Designing a nanobody against a RelE/ParE family toxin

A phenylalanine sits on a strand of the target, between a proline and a histidine, near the middle of the site studied here. The target is a RelE/ParE family toxin from a type II toxin-antitoxin system of a Chloroflexota bacterium, and the binder is a nanobody. Every structure here, and every rise or fall in binding, is computed rather than measured.

Target sequence: MSSQDLTLPLRPFHEGAEFSLSFYERRGGASSIADFLAGLARKDRAVLAAHLERVAEHGPLYNPAKSTPLTSYDFLEFRGSGQQRVFWCYASGRRIVLLHGFTKKSSQTPRRELNRGERLRSELRSEIGE

Starting nanobody: EVQLVESGGGLVQAGGSLRLSCAASGSISSINAMGWYRQAPGKQRVVVASISSRGNTRYSNSVKGRFTISRDNAKNTVYLQMNSLKPEDTAVYYCWLIDSSIEEYWGQGTQVTVSS

Here is the predicted structure of the unmutated complex.
């Protein structure tokens, strides 16, 4: 009773025909992905919103060029306009959990962003058992 | 710009009921999800309940069976019916929503105090 009443790690965003999309949320409401999205220009956020809607309705492989596995990591990335990237993972029950977003400044993903993705993925695994 | 207007908080004795309402106004894209969070004194803010645009509801374990979330899409309003209230439910309750453009909005909060 006590630990399950403290937090739900998922802030719902969109429930589509194929998948439900949520933001990972730490206890106290902190969410790396929500903070990233709030900081985006409206035009860039609109491109991501349209992509996420189609992911929810049709699955993340509706456009394979916009969804890429990351070798050696237990998460994947979505591409936004320009250099925006969002780390995400599957969860059971047709769920997709968005973990972290950032804007790339070069052709390679910075290691600090990958490390952040790994930490958030590990936290999620501890909270929901996967 | 969107504004969330909460109402229905107050003081109630244990075992009693309250109904919270939160109306969204302003220039809103389609609402994807709405919900309620609460923060008790000295504690972290936690989710209480949420409802999706498809009507699917989720509840924290501490309120399941006692609280009911519902929405009126025509009024862009979310409700929280709180029954069998306990002193442990004492908190500031915050309304929250997210729209189809990934815009999040939070209410200013309404105090619920449950006396024994």
């Amino acid at each position: 009773m006590s630990s399950q009443d403290l937090t739900l790690p998922l802030r719902p965003f969109h429930e589509g025909a194929e998948f439900s999309l949520s933001f990972y949320e730490r206890r106290g409401g902190a969410s790396s992905i929500a903070d990233f999205l709030a900081g985006l220009a409206r035009k860039d956020r609109a491109v991501l919103a349209a992509h996420l809607e189609r992911v929810a309705e049709h699955g993340p492989l509706y456009n394979p060029a916009k969804s890429t596995p990351l070798t050696s990591y237990d998460f994947l990335e979505f591409r936004g306009s320009g250099q925006q990237r969002v780390f995400w993972c599957y969860a059971s029950g047709r769920r997709i959990v968005l973990l972290h977003g950032f804007t790339k400044k070069s052709s390679q993903t910075p290691r600090r962003e990958l490390n952040r993705g790994e930490r958030l993925r590990s936290e999620l695994r501890s909270e929901i058992g996967e | 710009e969107v504004q969330l207007v909460e109402s229905g908080g107050g003081l109630v004795q244990a075992g009693g009921s309250l109904r919270l309402s939160c109306a969204a106004s302003g220039s809103i894209s389609s609402i994807n999800a709405m919900g309620w969070y609460r923060q008790a004194p000295g504690k972290q803010r936690v989710v209480v309940a949420s409802i999706s645009s498809r009507g699917n509801t989720r509840y924290s374990n501490s309120v399941k069976g006692r609280f009911t979330i519902s929405r009126d899409n025509a009024k862009n309003t979310v409700y929280l019916q709180m029954n069998s209230l306990k002193p442990e439910d004492t908190a500031v309750y915050y309304c929250w929503l997210i729209d189809s453009s990934i815009e999040e909005y939070w209410g200013q909060g309404t105090q619920v105090t449950v006396s024994s």

Numbering runs sequentially along each chain, not by an antibody scheme. Substitutions are always in the binder, and each variant is made from and compared with the parent, the best design so far.

1. Q: Binder Asn56 in CDR2 hydrogen-bonds to target Glu15, and Ile98 in CDR3 rests against target Phe13 and Phe23. Does N56M/I98H tend to improve or spoil predicted binding? A: It tends to spoil it badly. The variant cannot be placed reliably, so its contacts are unknown. Methionine gives up a polar amide and histidine brings polarity to an aromatic patch; either could be responsible.

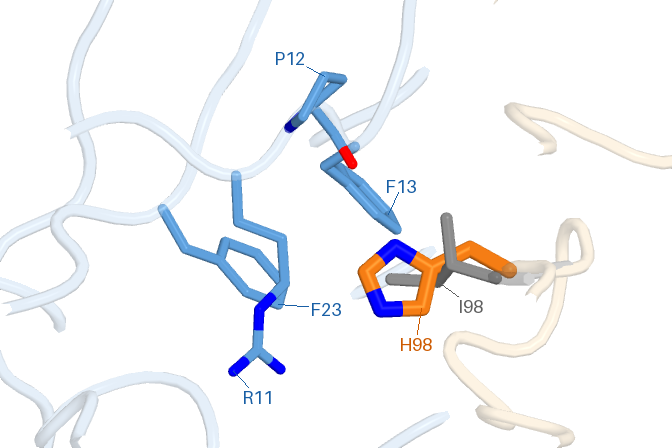
I98H beside target Arg11, Pro12, Phe13 and Phe23, with the old side chain gray, the new one orange and target residues blue. Dashes in these pictures mark polar contacts in a single prediction; some don't hold up in repeat predictions, and the text doesn't count them.

2. Q: Binder Ile98 lies on the two target phenylalanines, while Ser101, also in CDR3, only grazes target Arg45 and Ala49. Should I prioritize I98N/S101G? A: No, predicted binding falls sharply. Asn98 keeps Phe13 but loses Phe23, Gly101 remains marginal, and binder Asn32 stops resting on Phe13. An amide probably covers the rings poorly, though glycine may also loosen the loop.

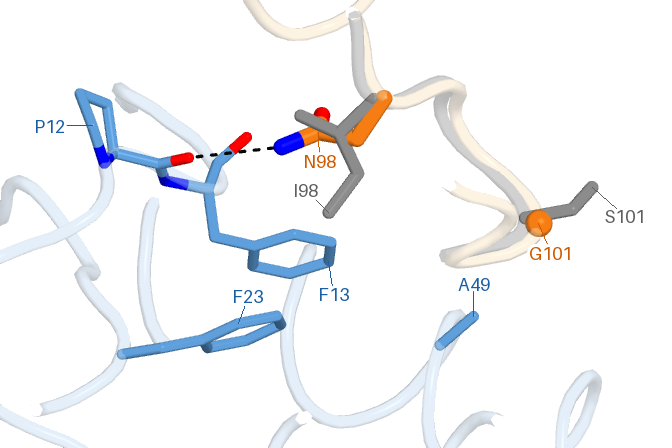
I98N/S101G with target Pro12, Phe13, Phe23 and Ala49.

3. Q: Binder Ser30 in CDR1 has no lasting partner, and Ile102 in CDR3 sits among target Phe13, Phe23, Leu37, Arg45 and Ala49. How does S30R/I102L alter recognition? A: Predicted recognition improves, and this variant becomes the parent. Arg30 forms a salt bridge with target Glu53 on a helix. Leu102 keeps the old neighbours except Phe23, and the backbone of binder Ser101 gains a hydrogen bond to target Arg45, although binder Asn32 loses its hold on Phe13. The charge pair, leucine's shape or both may explain the gain.

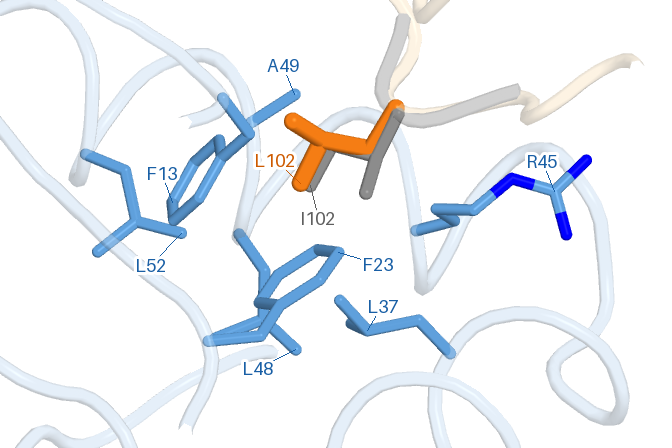
I102L among target Phe13, Phe23, Leu37, Arg45, Leu48, Ala49 and Leu52.

4. Q: In CDR2, binder Arg54 touches target Glu15 and Gly16, bonds to the Glu15 backbone and pairs with target Glu57; binder Arg58 leans on target Pro12. What does R54S/R58L do to the strength of the complex? A: It is predicted to weaken it. Ser54 hydrogen-bonds to Glu15 but reaches neither Gly16 nor Glu57, while Leu58 still meets Pro12. Losing a long, positive side chain beside acidic residues is a plausible cause.

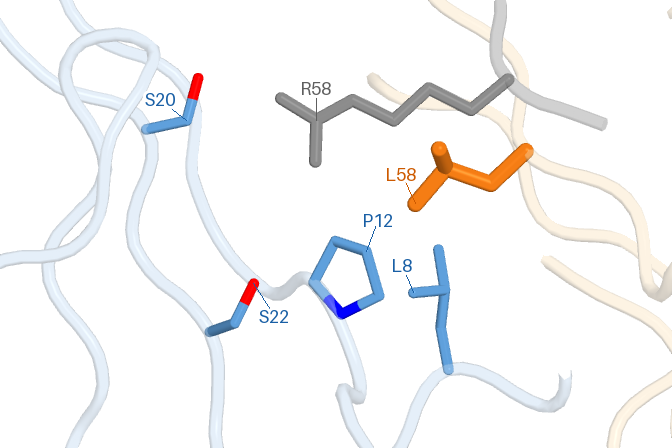
R58L with target Leu8, Pro12, Ser20 and Ser22.

5. Q: Binder Ser52 in CDR2 hydrogen-bonds to target Glu15, and Glu104 in CDR3 forms a salt bridge with target Arg11. How would you rate S52T/E104L? A: Most likely harmful to predicted binding. Thr52 preserves the hydrogen bond, and Leu104 lies against Arg11 but cannot balance its charge. Nearby contacts shift in both directions, but the missing salt bridge is the likelier cost.

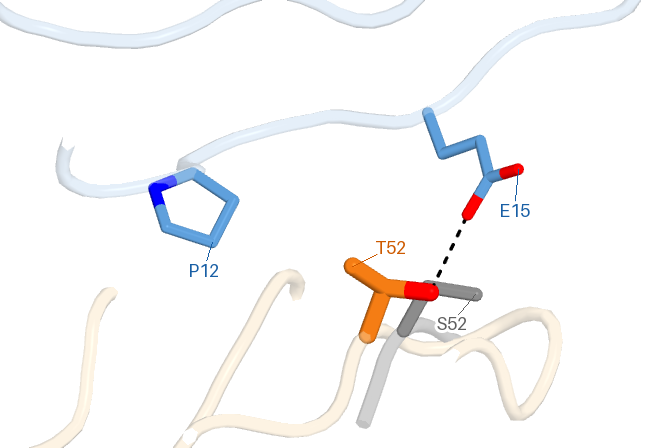
S52T with target Pro12 and Glu15.

6. Q: Binder Ser101 bonds to target Arg45 through its backbone, and Glu104 pairs with target Arg11. Is S101Y/E104W predicted to bind more strongly? A: No, it appears to bind far more weakly. Tyr101 keeps the backbone bond and adds target Arg42 and Ala46, while Trp104 spreads over target Arg11, Phe13 and Phe23. However, the Arg11 salt bridge goes, as does the bond from binder Ser52 to target Glu15. The added bulk apparently does not make up for those polar pairings.

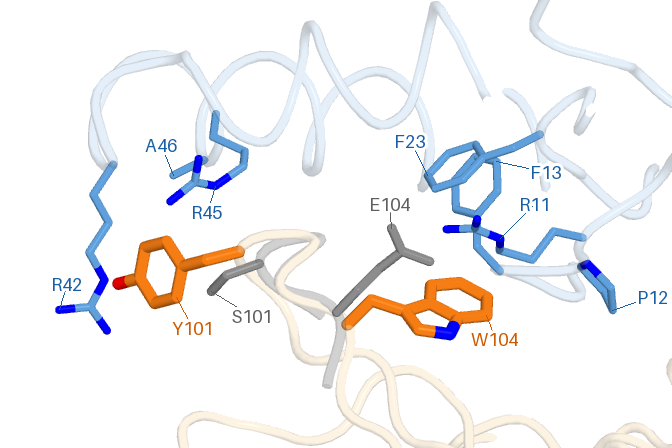
S101Y/E104W with target Arg11, Phe13, Phe23, Arg42, Arg45 and Ala46.

7. Q: Binder Ser50 in CDR2 just brushes target Pro12, and Ile98 covers target Phe13 and Phe23. Can you tell me whether S50R/I98Q tends to help or hurt predicted binding? A: It tends to hurt it severely, and no dependable arrangement of the complex emerges. Arginine may be too large for the space by Pro12, and glutamine again puts a polar group against the phenylalanines.

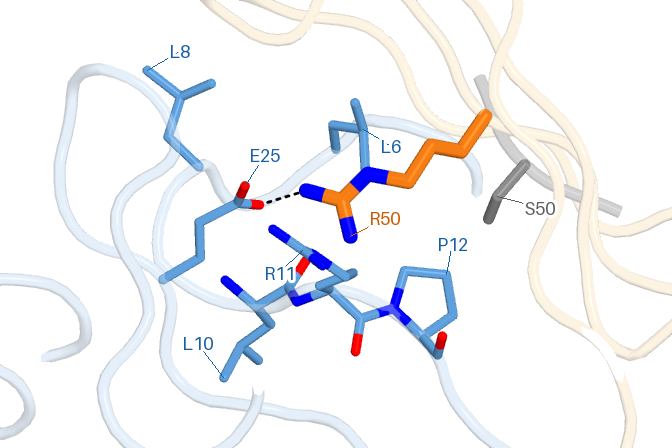
S50R with target Leu6, Leu8, Leu10, Arg11, Pro12 and Glu25.

8. Q: Binder Ser53 in CDR2 hardly reaches target Glu15, and Ser101 offers target Arg45 a backbone bond. Should S53N/S101V be a priority when choosing binders to make? A: Yes, predicted binding rises, and both substitutions pass into the parent. Asn53 settles against Glu15 and hydrogen-bonds to its backbone. Val101 retains the Arg45 bond, and binder Val47 in the framework meets target Leu8. The longer reach of asparagine is an attractive explanation, but valine's share is unknown.

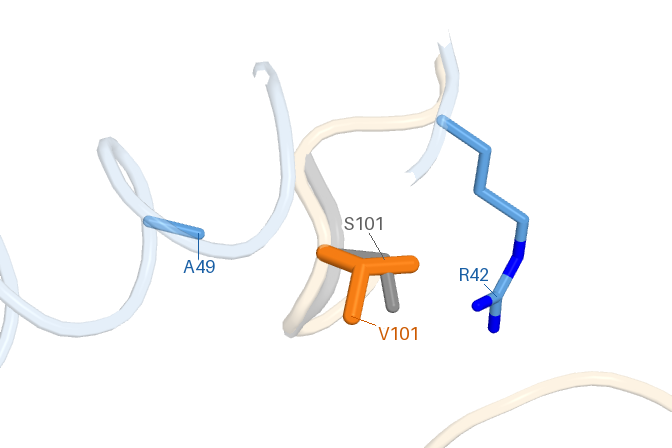
S101V with target Arg42 and Ala49.

9. Q: Binder Asn56 touches and hydrogen-bonds to target Glu15, and Ile98 contacts target Phe13 and Phe23. How does N56S/I98Y change the way the binder recognises the target? A: Predicted recognition becomes much worse. Ser56 keeps the hydrogen bond, but both it and binder Asn53 lose their close fit against Glu15. Tyr98 retains both phenylalanines and adds target Arg11, so contacts alone hardly explain so large a drop. Position 98 may need isoleucine's compact shape as well as its nonpolar surface.

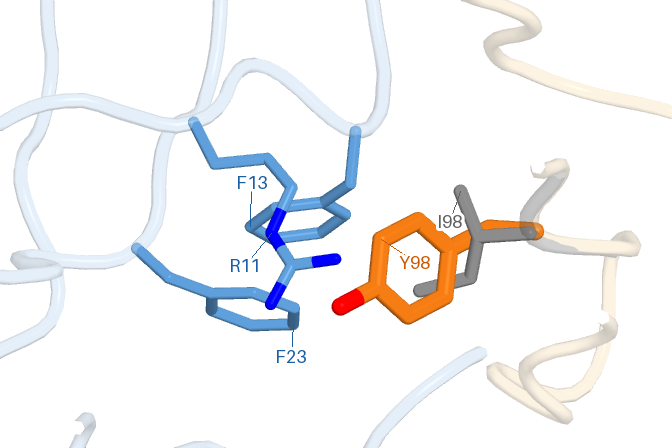
I98Y with target Arg11, Phe13 and Phe23.

10. Q: Binder Arg30 pairs with target Glu53, and binder Asn53 bonds to the backbone of target Glu15. What does R30S/N53S do to the complex? A: It weakens it in the prediction. Neither restored serine holds a target residue, and new contacts from binder Val47, Arg58 and Tyr59 to target Leu6 do not compensate. At least one of the two longer side chains therefore seems to contribute.

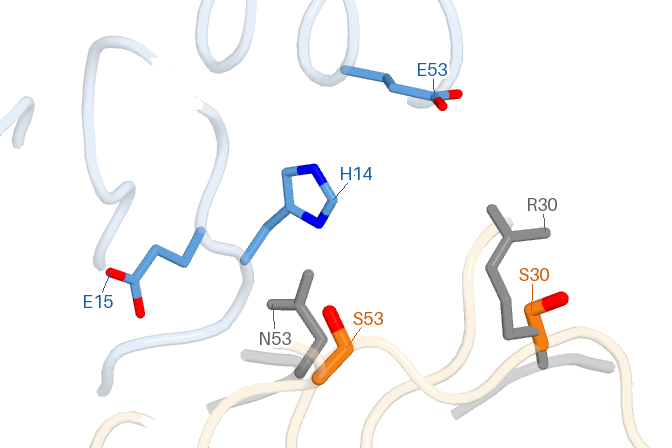
R30S/N53S with target His14, Glu15 and Glu53.

11. Q: Binder Asn56 hydrogen-bonds to target Glu15, and Leu102 occupies the pocket formed by target Phe13, Leu37, Arg45 and Ala49. How does N56H/L102W rate as a modification? A: Probably harmful to modelled binding. His56 touches Glu15 without the hydrogen bond. Trp102 extends to target Leu21, Leu52 and Leu98 and bonds to target Glu53, but binder Arg30 loses its salt bridge there, and binder Tyr37 loses its bond to target Glu25. The large ring may fill the pocket at its neighbours' expense.

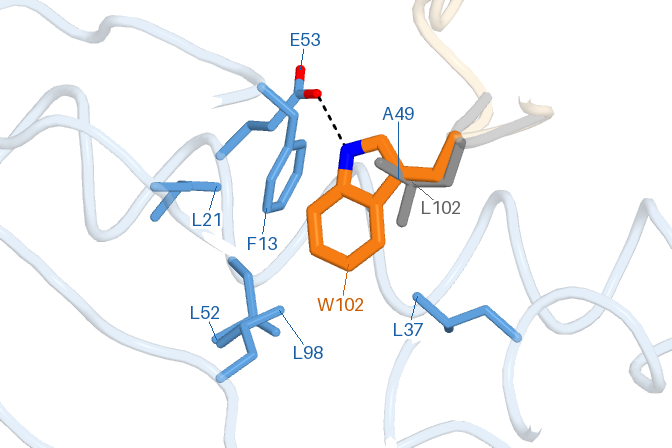
L102W among target Phe13, Leu21, Leu37, Ala49, Leu52, Glu53 and Leu98.

12. Q: Binder Leu102 sits in that largely nonpolar pocket, and Glu104 pairs with target Arg11. Is the L102N/E104P variant predicted to bind more strongly? A: No, far more weakly, and its position on the target is uncertain. Asparagine would bring an amide into oily surroundings, while proline removes the charge and constrains the CDR3 backbone. Either might be enough.

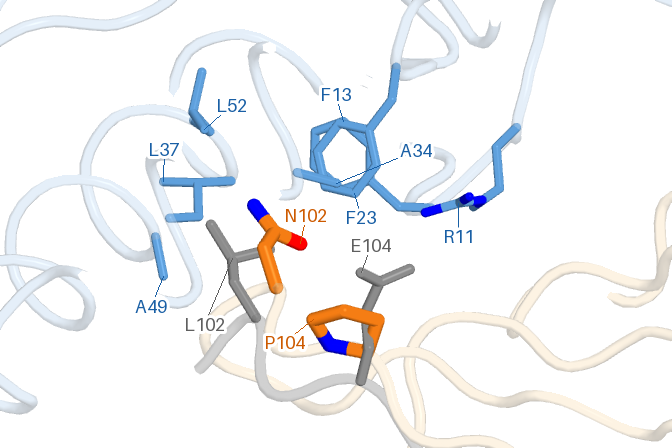
L102N/E104P laid onto the parent's pose, with target Arg11, Phe13, Phe23, Leu37, Ala49 and Leu52.

13. Q: Binder Arg54 engages target Glu15, Gly16 and Glu57, and Trp96 in CDR3 lies against target Arg11. Does R54Y/W96F tend to improve or spoil predicted binding? A: It tends to spoil it greatly, leaving no trustworthy structure to inspect. As with R54S, a positive charge disappears from an acidic region. Phenylalanine also offers Arg11 a smaller ring, and the two effects cannot be separated.

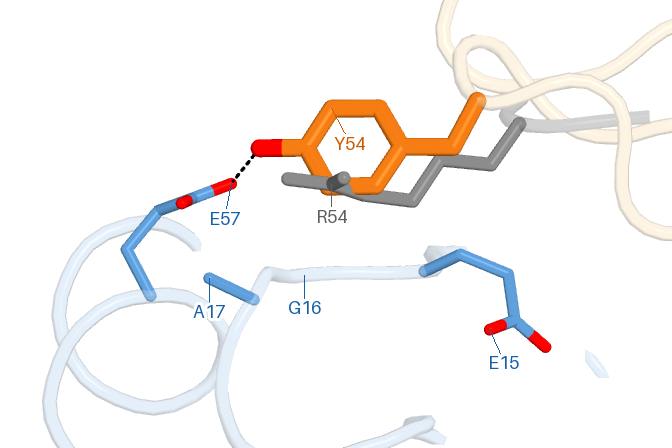
R54Y with target Glu15, Gly16, Ala17 and Glu57.

14. Q: Binder Asp99 in CDR3 makes no consistent contact, and Val101 has a backbone bond to target Arg45. Should I prioritize D99F/V101S? A: Yes, predicted binding rises, making this the new parent. Phe99 only skims target Phe13, and Ser101 only skims target Arg45 and Ala49. In CDR1, binder Asn32 regains Phe13 and its backbone, and binder Ala33 shifts from Phe13 to target Pro12. The direct contacts explain little, so the benefit may come from how the loops settle.

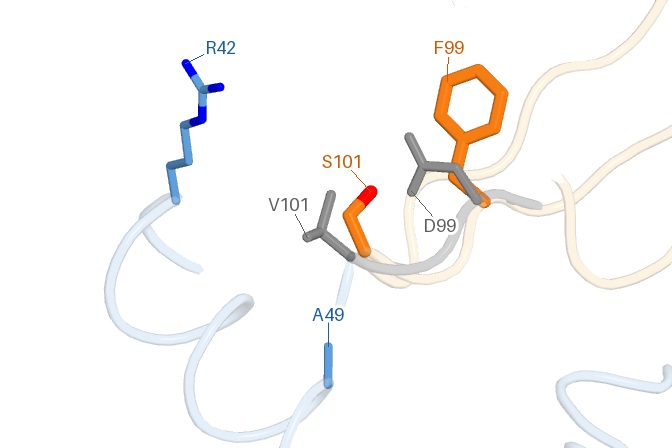
D99F/V101S with target Arg42 and Ala49.

15. Q: Binder Ser52 hydrogen-bonds to target Glu15, and Ser101 lightly touches target Arg45 and Ala49. How does S52D/S101Y alter recognition? A: Predicted recognition worsens greatly. Asp52 replaces the hydrogen bond with a negative charge beside Glu15, Tyr101 gains no firm contact, and binder Asn32 and Ala33 ease away from target Phe13 and Pro12. Repulsion is a likely cause, though S101Y also appeared in the large drop of variant 6.

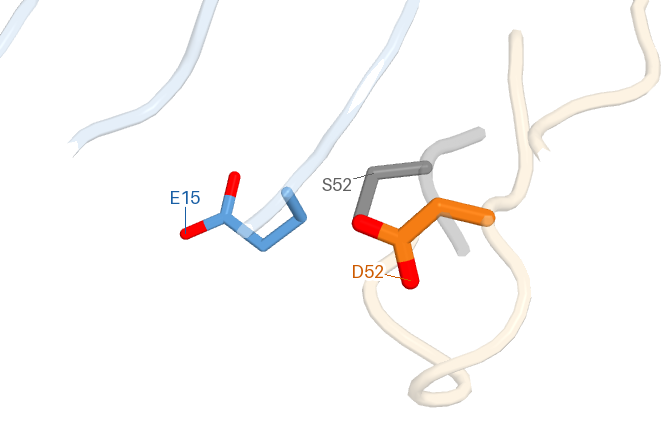
S52D with target Glu15.

16. Q: In this parent, binder Leu102 reaches target Phe13, Phe23, Leu37, Arg45, Leu48, Ala49 and Leu52, and Glu104 pairs with target Arg11. What does L102I/E104R do to the strength of the complex? A: It is predicted to weaken it drastically, and the binding geometry cannot be trusted. Arg104 would face Arg11 with a like charge, which probably repels it. Isoleucine may add to the loss.

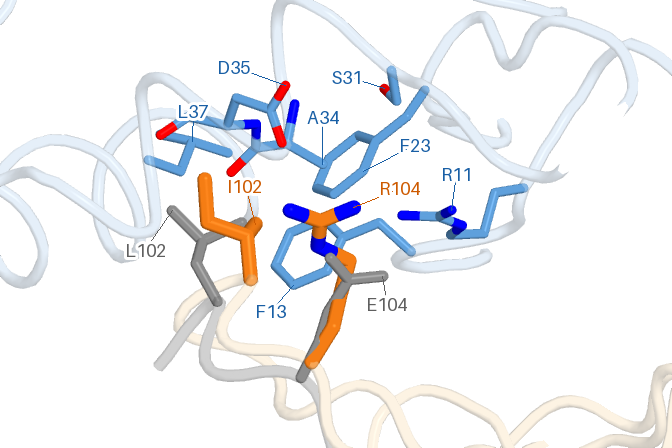
L102I/E104R laid onto the parent's pose, with target Arg11, Phe13, Phe23, Ala34 and Leu37.

17. Q: Binder Asn56 now simply rests against target Glu15, and Leu102 fills the pocket between the target's strands and helices. How would you rate N56S/L102I? A: Most likely harmful to predicted binding. Ser56 hydrogen-bonds to Glu15, but Ile102 falls short of target Leu48 and Leu52, and binder Arg45 loses a backbone bond to target Gly28. Leucine branches farther from the backbone, which may let it sit deeper. The drop is smaller than in variant 16, pointing to E104R as a major cost there.

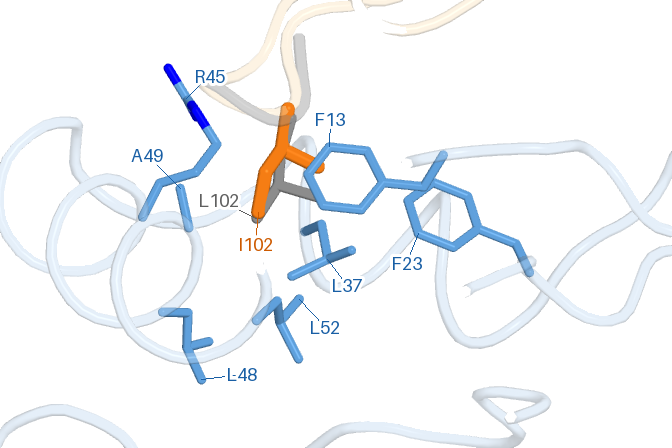
L102I among target Phe13, Phe23, Leu37, Arg45, Leu48, Ala49 and Leu52.

18. Q: Binder Arg58 has no stable partner in this parent, and Leu102 spans the pocket from target Phe23 to Leu52. Is R58V/L102M predicted to bind more strongly? A: No, it appears to bind more weakly. Val58 also finds no partner, and Met102 keeps the pocket contacts except Phe23. Binder Asn53 slips from target His14 and Glu15, and the backbone bond to target Gly28 is lost. Flexible methionine may fit less snugly, though an indirect effect of valine is possible.

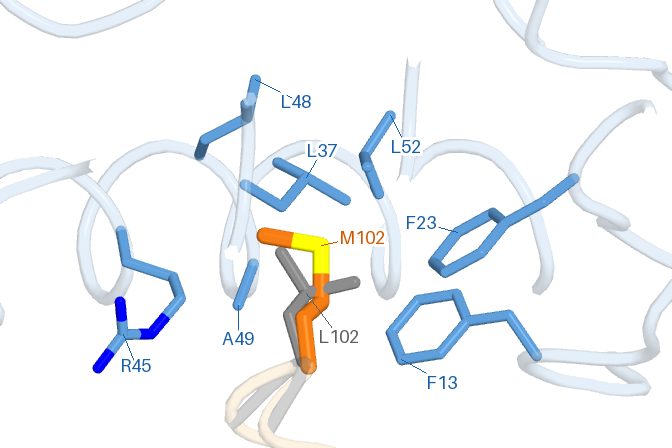
L102M among target Phe13, Phe23, Leu37, Arg45, Leu48, Ala49 and Leu52.

The best design is variant 14, which carries S30R/S53N/D99F/I102L, with position 101 back at serine. It is predicted to bind far better than the starting nanobody, and its interface is modelled with confidence.

Final nanobody: EVQLVESGGGLVQAGGSLRLSCAASGSISRINAMGWYRQAPGKQRVVVASISNRGNTRYSNSVKGRFTISRDNAKNTVYLQMNSLKPEDTAVYYCWLIFSSLEEYWGQGTQVTVSS

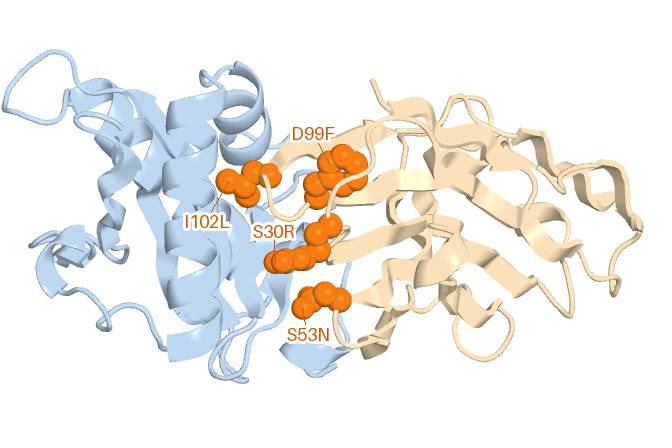
The whole final complex, with the target pale blue, the binder pale orange and side chains that differ from the start as orange spheres.

What does this target want from a binder? Because substitutions came in pairs, each preference is an inference. The predictions favor a compact, nonpolar core in CDR3: Ile98 against target Phe13 and Phe23, and Leu102 in the pocket running to target Leu48 and Leu52. They also favor complementary charges around that core, with binder Glu104 facing target Arg11 and binder Arg30 facing target Glu53. Binder Glu103, never varied, pairs with target Arg45.

Around target Glu15, the predictions favor neutral polar or positive side chains, namely binder Ser52, Asn53, Arg54 and Asn56. The best design also keeps binder Trp96 over target Arg11 and Pro12, small residues at 50 and 101, and phenylalanine at 99, whose role is unclear.

The predictions disfavor polar or aromatic replacements at binder position 98, anything tried in place of leucine at 102, loss of the acid at 104 or the arginine at 54, and like charges facing target Glu15 or Arg11. Extra bulk is no guarantee of stronger predicted binding: the variants with Tyr98, Trp102 and Trp104 all reach more of the target at those positions, and all fare worse.